The target was a WapI family immunity protein from Burkholderiales, and the sequence used here may be only one domain of it. Its partner was a 73-residue minibinder that met it mainly through its second and third helices. The structures and the binding effects described below, plausible as they may be, are computed predictions, not measurements.

Target sequence: MTIGTSRVRLHSGLRFSDHDCFLEVDGSVEDDPSLQSCGDARLIVRIQSNGYSGQATAWVHGEDLLRFREELASLNASLRGKAGLSSMSPGVLAIEVLSVSSRGHVAVQGSIGGQLYGENAMFWHSVSFGFEFEQSQLEQATRASWLQGDAA

Starting design: DEEFREEFLELMEEVKGFAEEFEEHGDPEGIRYMRRFLETAQQLYEAGRYELALERLKQFRSFLYQELRRLRR

Here is the predicted structure of the unmutated complex.
Amino acid sequence: MTIGTSRVRLHSGLRFSDHDCFLEVDGSVEDDPSLQSCGDARLIVRIQSNGYSGQATAWVHGEDLLRFREELASLNASLRGKAGLSSMSPGVLAIEVLSVSSRGHVAVQGSIGGQLYGENAMFWHSVSFGFEFEQSQLEQATRASWLQGDAA
Amino acid sequence: DEEFREEFLELMEEVKGFAEEFEEHGDPEGIRYMRRFLETAQQLYEAGRYELALERLKQFRSFLYQELRRLRR
């Protein structure tokens, strides 16, 4: 977050929220065709859920990004099923957006994690999150700029 | 830029040691995954994208450390 800008100013990224809980995912897609990373996305993830909070940066494979885009669009259209996205490095990011009832209720859940290097030891830290949210938020989430990148 | 470039080079030396151990003891799928991580970080570095290269390499170090701890058990 840039100091001096309003926190309510939404990025063109993905956001789900309910009361005090939120998940925000902003990102960029590598578009240089000369690089093996072309199509991969770098995501900055922030979460707050039930008194727990955290931030992580994660890379995701382009094929996983495309699958998540398709799954999320399908969930938005039908309010059934789920959409999942996981980072290249296990444990750094896992997101699942899913139907939790036959009446169109939806939720998001997952975890972020990272490693802290000390002088004499290394530590793994992680935070889980999860909350229901109003299904109307799905449509805006499908329009996140990093999801709308063409996979061609 | 120059700061990120120098930090990348230092980290790459550290990571190369872990990578060599993983090449000798890791499973084939893990080794392919490791090579993709490393190749991508190197390509970003060679393209002058030092901050992105460094960030990618840090993610790779975390992956390798976890996998090597698993193998040493």

In the starting model, binder helix 2 ran past the target loops holding S34–S37 and M88. Y33 and F37 lay against M88, R36 hydrogen-bonded to H61, and E39 and Q43 engaged Q36. In the loop before helix 3, R49 paired with E30. Helix 3 crossed the target's strands: E55 formed a salt bridge with R42, R56 formed one with D40, and Q59 reached the backbone of T57. Farther along, R61, S62, F63, Y65 and Q66 covered Y117, Q115, P90, M122 and W124. Each mutant below was built on the running best, which at first was this design.

The first mutant, L44V/R61K, was disfavored by the calculation, and the running best stood. L44, on helix 2, had only grazed E30, L35 and S37, while R61, on helix 3, lay against Y117. The model gave no reliable placement for the mutant, so its new contacts cannot be read, and the pair alone does not show which edit did the harm.

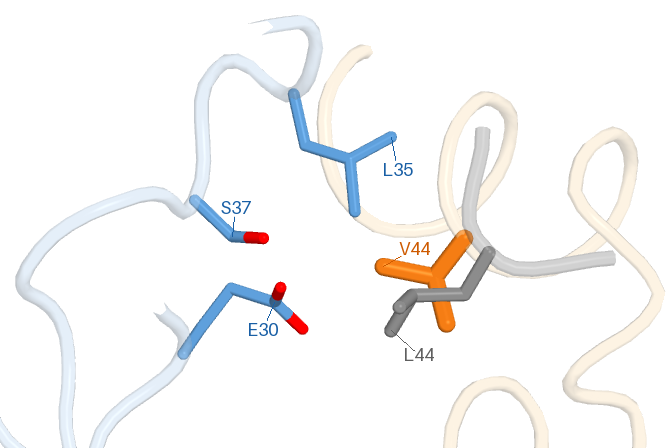
L44V beside target residues E30, L35 and S37, with the old side chain in gray, the new one in orange and the target's residues in blue. Only one of the repeated predictions is pictured each time, with dashes for its possible hydrogen bonds; the text counts only contacts that most of the models share.

R49L was expected to reduce affinity and was not kept. R49 had formed a salt bridge with the target's E30. Leucine carries no charge, so the likely cost was an acidic residue left without its partner, though the mutant's own pose was too uncertain to confirm this.

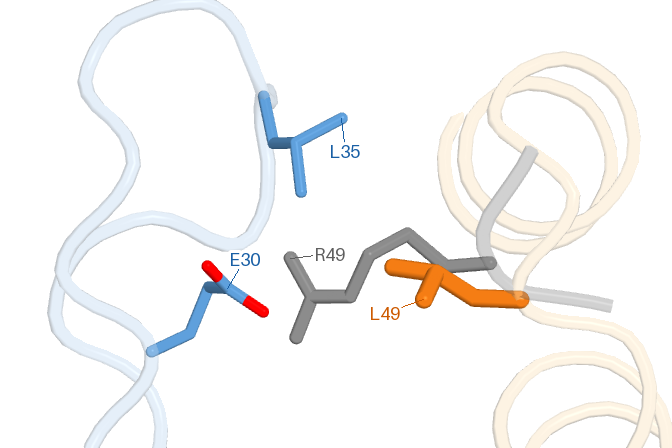
R49L beside target residues E30 and L35.

R61K was tested alone, and it too was predicted to bind more weakly, so R61 stayed. Both side chains are positively charged, which means charge by itself does not account for the loss. Arginine's broad, flat end group probably suited the ring of Y117 better than lysine's slender amine. Again the model offered no dependable pose.

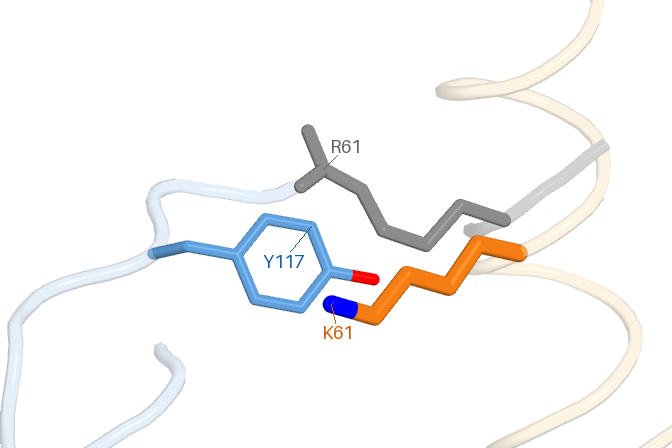
R61K beside target residue Y117.

R36I was disfavored by the calculation, leaving the running best as it was. From helix 2, R36 had hydrogen-bonded to H61. Isoleucine's side chain has no polar group with which to replace that bond, which is a probable reason for the loss, although the mutant's placement was unresolved.

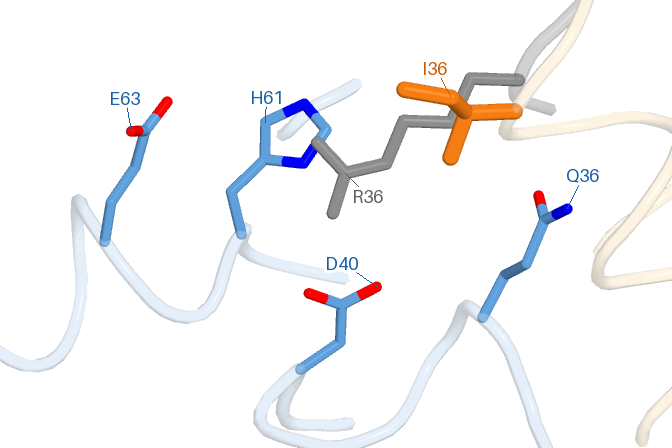
R36I beside target residues Q36, D40, H61 and E63.

L52F was expected to leave affinity about where it was, and it was not carried forward. L52, on helix 3, packed on R42. The larger phenylalanine reached both R42 and W59, and the binder's E51 gained a salt bridge with R42. These extra contacts brought no predicted benefit, and the contacts do not say why.

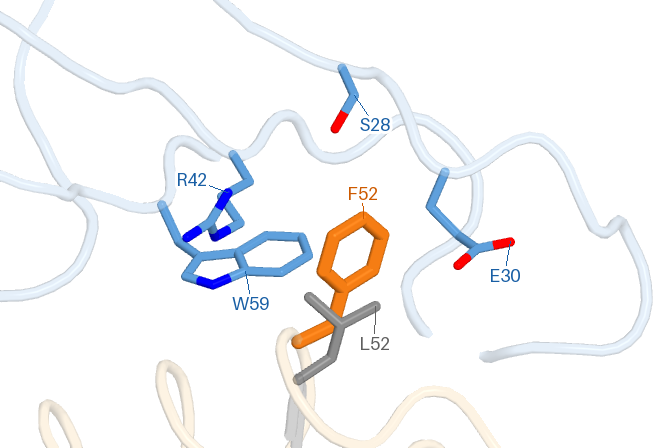
L52F beside target residues S28, E30, R42 and W59.

Q59K was predicted to bind more weakly and was dropped. The side chain of Q59, on helix 3, had hydrogen-bonded to the backbone of T57. Lysine exchanges a neutral amide for a longer, charged amine, which may not have fitted the same spot. No trustworthy pose was available to test that idea.

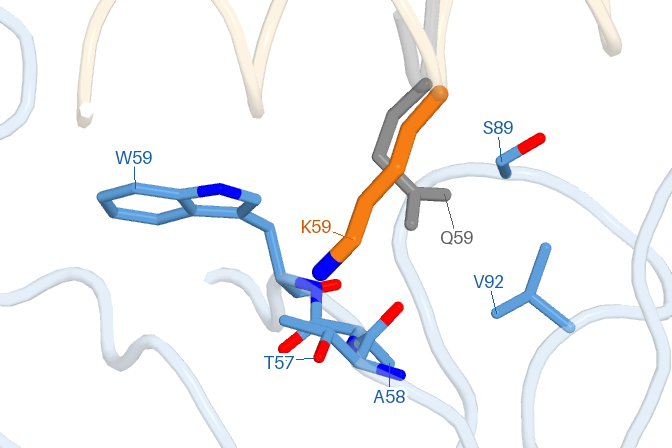
Q59K, laid onto the earlier design's pose, beside target residues T57, A58, W59, S89 and V92.

Q43F/E55Q was disfavored by the calculation, so neither edit was retained. Q43 had packed on L35 and Q36 and hydrogen-bonded to the backbone of Q36; E55 had packed on T57 and paired with R42. Phenylalanine lacks the polar group and glutamine lacks the charge, so either edit could have contributed. The mutant's pose was unclear, and the two effects cannot be separated here.

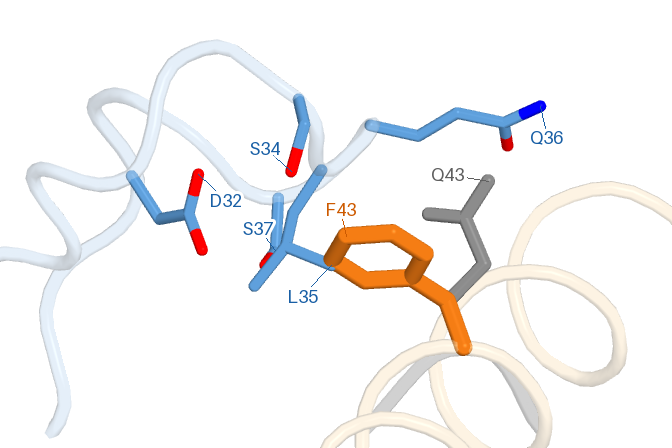
Q43F, laid onto the earlier design's pose, beside target residues D32, S34, L35, Q36 and S37.

E55M, tried by itself, was expected to reduce affinity, and E55 remained. Methionine has roughly the reach of glutamate but no negative charge, so the loss probably reflects the missing salt bridge with R42. The model did not settle on a firm arrangement for the new side chain.

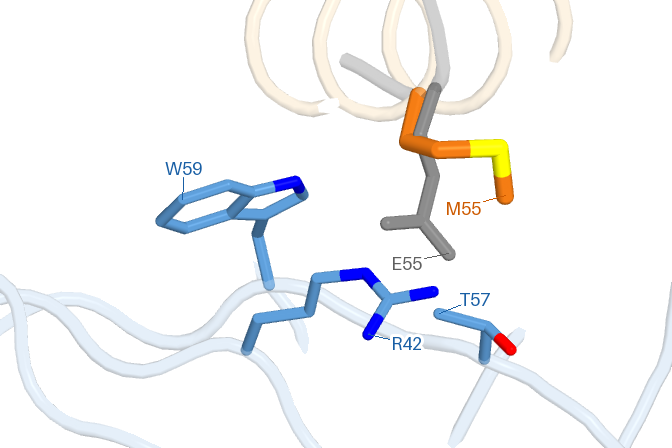
E55M beside target residues R42, T57 and W59.

Q59T was predicted to bind more weakly, and the running best was unchanged. Threonine is polar but shorter than glutamine, and it probably could not span the distance to the backbone of T57. This too is an inference, since the mutant had no well-defined pose.

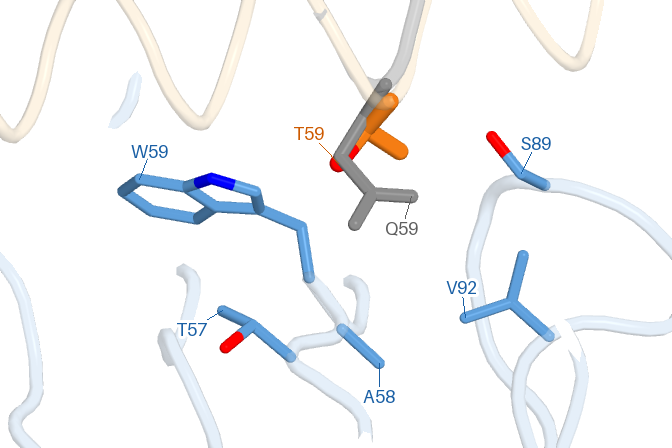
Q59T beside target residues T57, A58, W59, S89 and V92.

F37Q was favored by the calculation and became the new running best. F37, on helix 2, had packed on M88, whereas Q37 made only light contact with H61 and M88. Nearby, Y33 exchanged its hydrogen bond to the backbone of M88 for one to H61. The contacts do not clearly explain the gain; perhaps the bulky phenylalanine had been a poor fit.

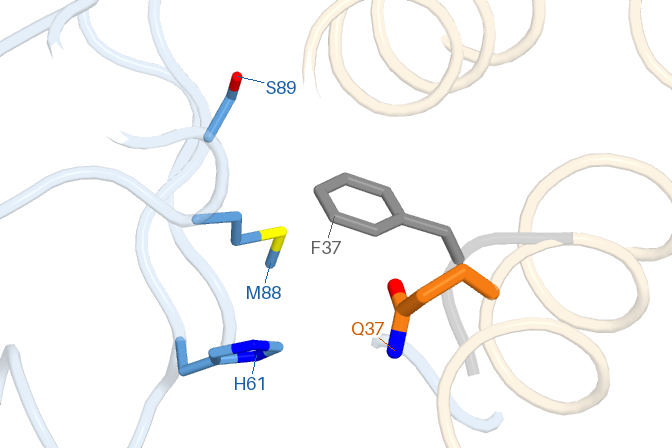
F37Q beside target residues H61, M88 and S89.

L44D was disfavored by the calculation, so the running best, now carrying Q37, held. The edit put a negative charge near the target's E30, and repulsion between the two acids is the likely problem. Elsewhere, Y33 lost its hydrogen bond to H61, and R56 lost both its salt bridge with D40 and its packing on M88.

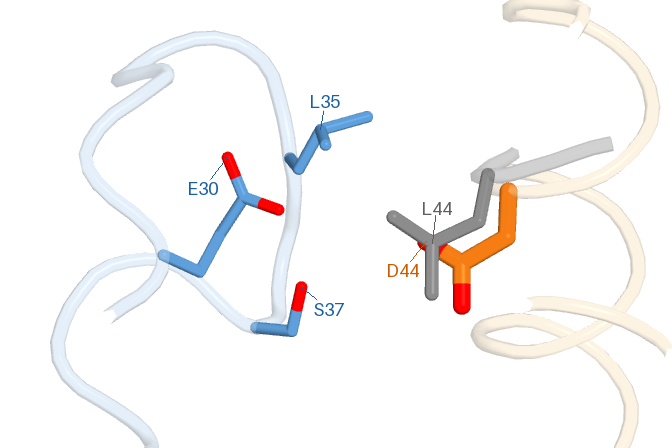
L44D beside target residues E30, L35 and S37.

Q37L/E39S was predicted to bind far more tightly, and both edits were carried forward. L37 packed on M88, where Q37 had made only slight contact, and S39 kept the hydrogen bond to Q36 that E39 had made. Y33 regained its bond to the backbone of M88, and R36 now both packed on and hydrogen-bonded to H61, though it no longer packed on Q36. Leucine's nonpolar side chain suits methionine, but the edits were made together, so their shares of the gain are unknown.

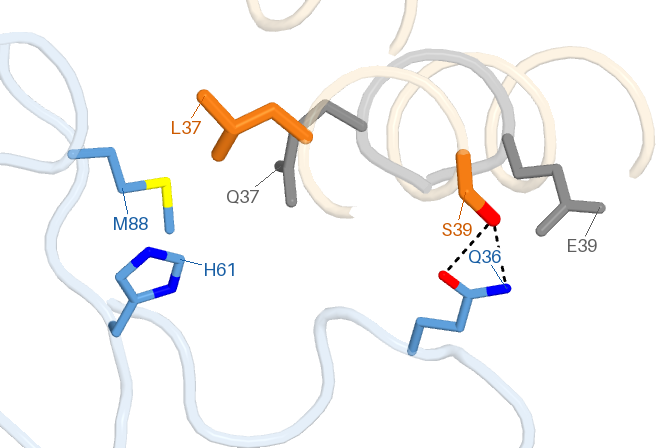
Q37L and E39S beside target residues Q36, H61 and M88.

Y65D was expected to reduce affinity greatly, and it was rejected. On helix 3, Y65 had packed on Q115 and M122; D65 touched Y117 and M122 instead. Aspartate is small and charged, and so offered M122 less nonpolar surface, a likely part of the loss. R69 gained packing on M122, but Q43 lost a hydrogen bond to the backbone of S34, and F63 lost its packing on S89.

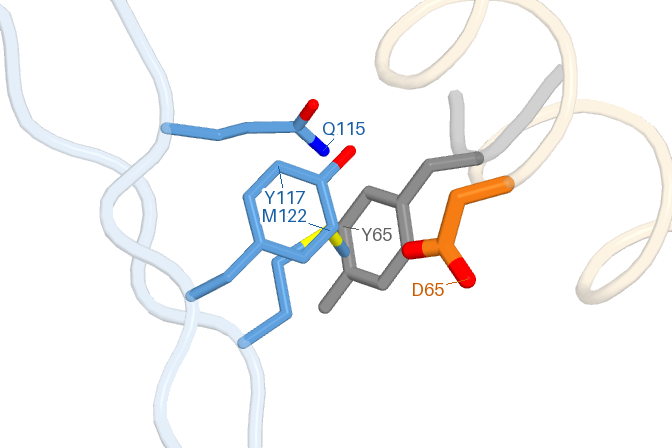
Y65D beside target residues Q115, Y117 and M122.

K58M/R61I was predicted to bind more weakly, and the running best was kept. K58 had made no steady contact with the target, and M58 only brushed Q115. R61 had packed on and hydrogen-bonded to Y117, while I61 merely skimmed Q115 and M122. Losing that polar bond is a plausible cause, though the paired edits cannot be told apart. L52 also lost its packing on W59, and Y65 its packing on Q115.

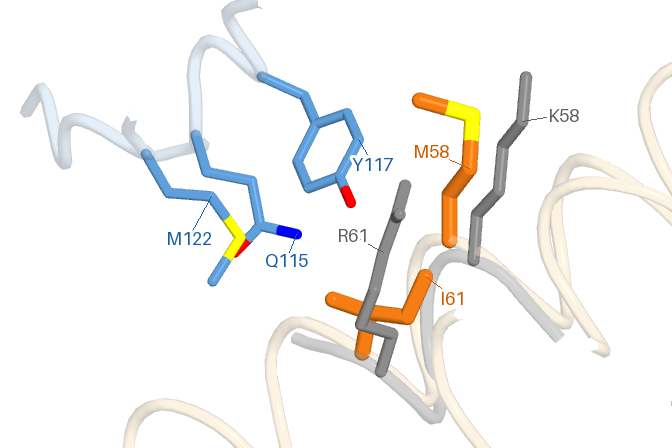
R61I and K58M beside target residues Q115, Y117 and M122.

S62I was favored by the calculation and entered the running best. On helix 3, S62 had hydrogen-bonded to Q115. I62 gave up that bond but packed on S89, V92, Q115 and W124, and Q66 came to rest on P90. These contacts outweighed, it seems, the loss of F63's packing on S89 and P90 and of Y65's on Q115. The larger nonpolar side chain probably suited V92 and W124.

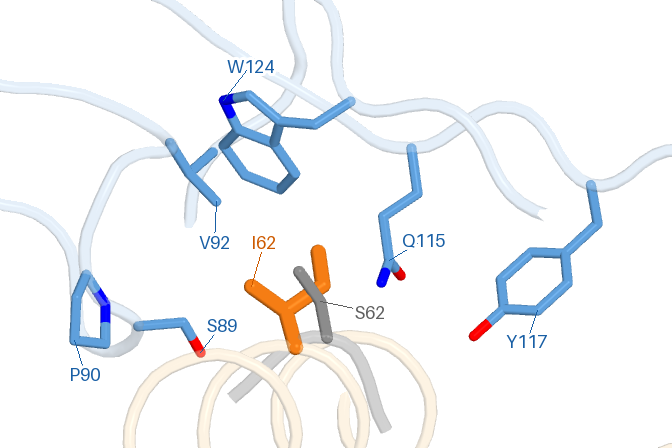
S62I beside target residues S89, P90, V92, Q115, Y117 and W124.

M34A/Y65D was predicted to bind about as tightly as the running best, which was left unaltered. Neither M34 nor A34 made steady contact with the target. D65 packed on Y117 and M122 and hydrogen-bonded to Q115 and Y117. F63 gained packing on P90, Q66 on W124, and Q59 a hydrogen bond to S89, while I62 lost its packing on Q115. The polar bonds of D65 may have offset the loss of tyrosine's larger surface.

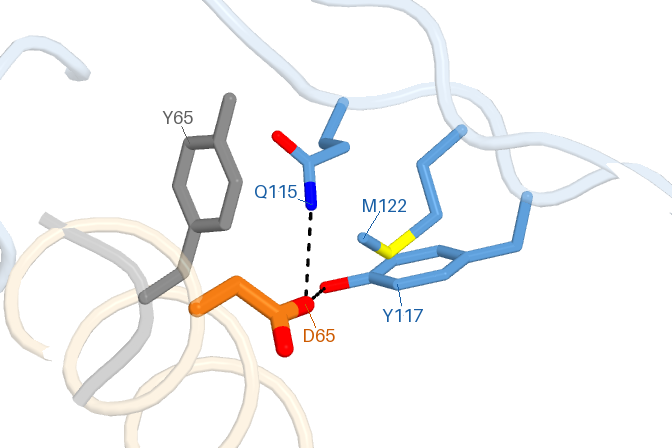
Y65D beside target residues Q115, Y117 and M122.

Q43D made no appreciable difference to predicted affinity, and Q43 was kept. D43 still packed on L35 and Q36 and still bonded to the backbone of Q36. The bond to the backbone of S34 was gone, as was T40's bond to Q36. The contacts that survived may explain why so little changed.

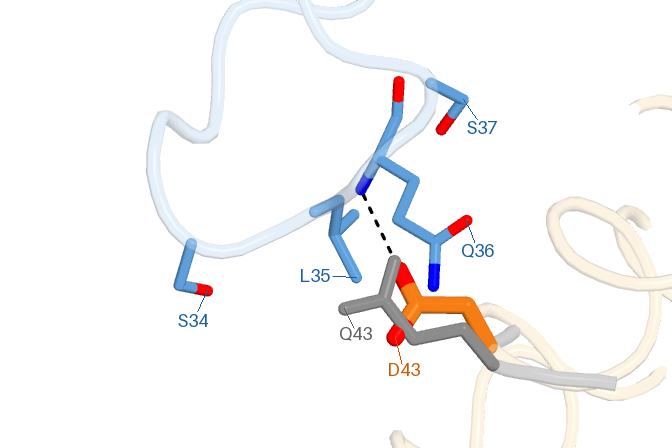
Q43D beside target residues S34, L35, Q36 and S37.

Y65D, now without M34A, was again expected to give nearly unchanged affinity, and Y65 stayed. D65 replaced tyrosine's packing on M122 with hydrogen bonds to Q115 and Y117. F63 packed on P90 and Q66 on W124, while R61 lost its bond to Y117 and I62 its packing on Q115. Gains and losses appeared to balance.

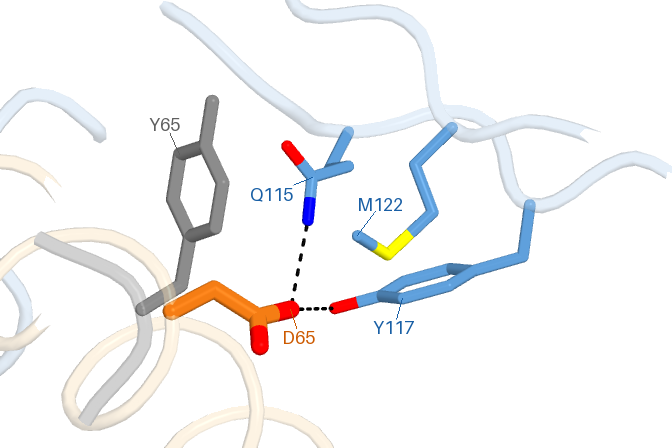
Y65D beside target residues Q115, Y117 and M122.

The overall best was therefore the design carrying F37L, E39S and S62I relative to the start, and it was predicted to bind far more tightly than the starting design.

Best design: DEEFREEFLELMEEVKGFAEEFEEHGDPEGIRYMRRLLSTAQQLYEAGRYELALERLKQFRIFLYQELRRLRR

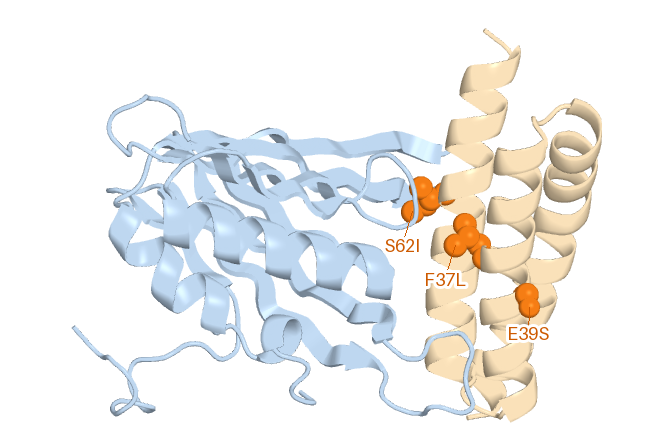
The whole final complex, with the target in pale blue, the binder in pale orange, and the side chains that differ from the start as orange spheres.

What the predictions favor is a binder that matches charges at the edges of this site and places nonpolar side chains against its loops and strands. On helix 2, position 37 favored leucine against M88, with glutamine ahead of phenylalanine, although leucine arrived together with E39S. Position 36 called for arginine, which in the final model bonded to H61 and paired with E63. Position 43 tolerated glutamine or aspartate near Q36; phenylalanine was tried there only alongside E55Q, so its own effect is uncertain. Position 44 should not carry a negative charge, because E30 is close by. E30 is better met by a positive residue, as R49 does.

On helix 3, position 55 favored glutamate for R42, and the unedited R56 paired with D40. Position 59 favored glutamine over lysine and threonine; in the final model its contact was a hydrogen bond from its own backbone to S89. Position 61 favored arginine against Y117: lysine failed alone, and isoleucine failed alongside K58M. Position 62 favored a nonpolar side chain broad enough to reach S89, V92, Q115 and W124. Position 65 depended on its surroundings: aspartate was strongly disfavored beside S62 yet roughly neutral beside I62, so tyrosine is the more cautious choice. In general, the predictions advise against removing a charge that has a partner, placing an acid beside E30, or assuming that added contacts mean tighter binding, as L52F showed.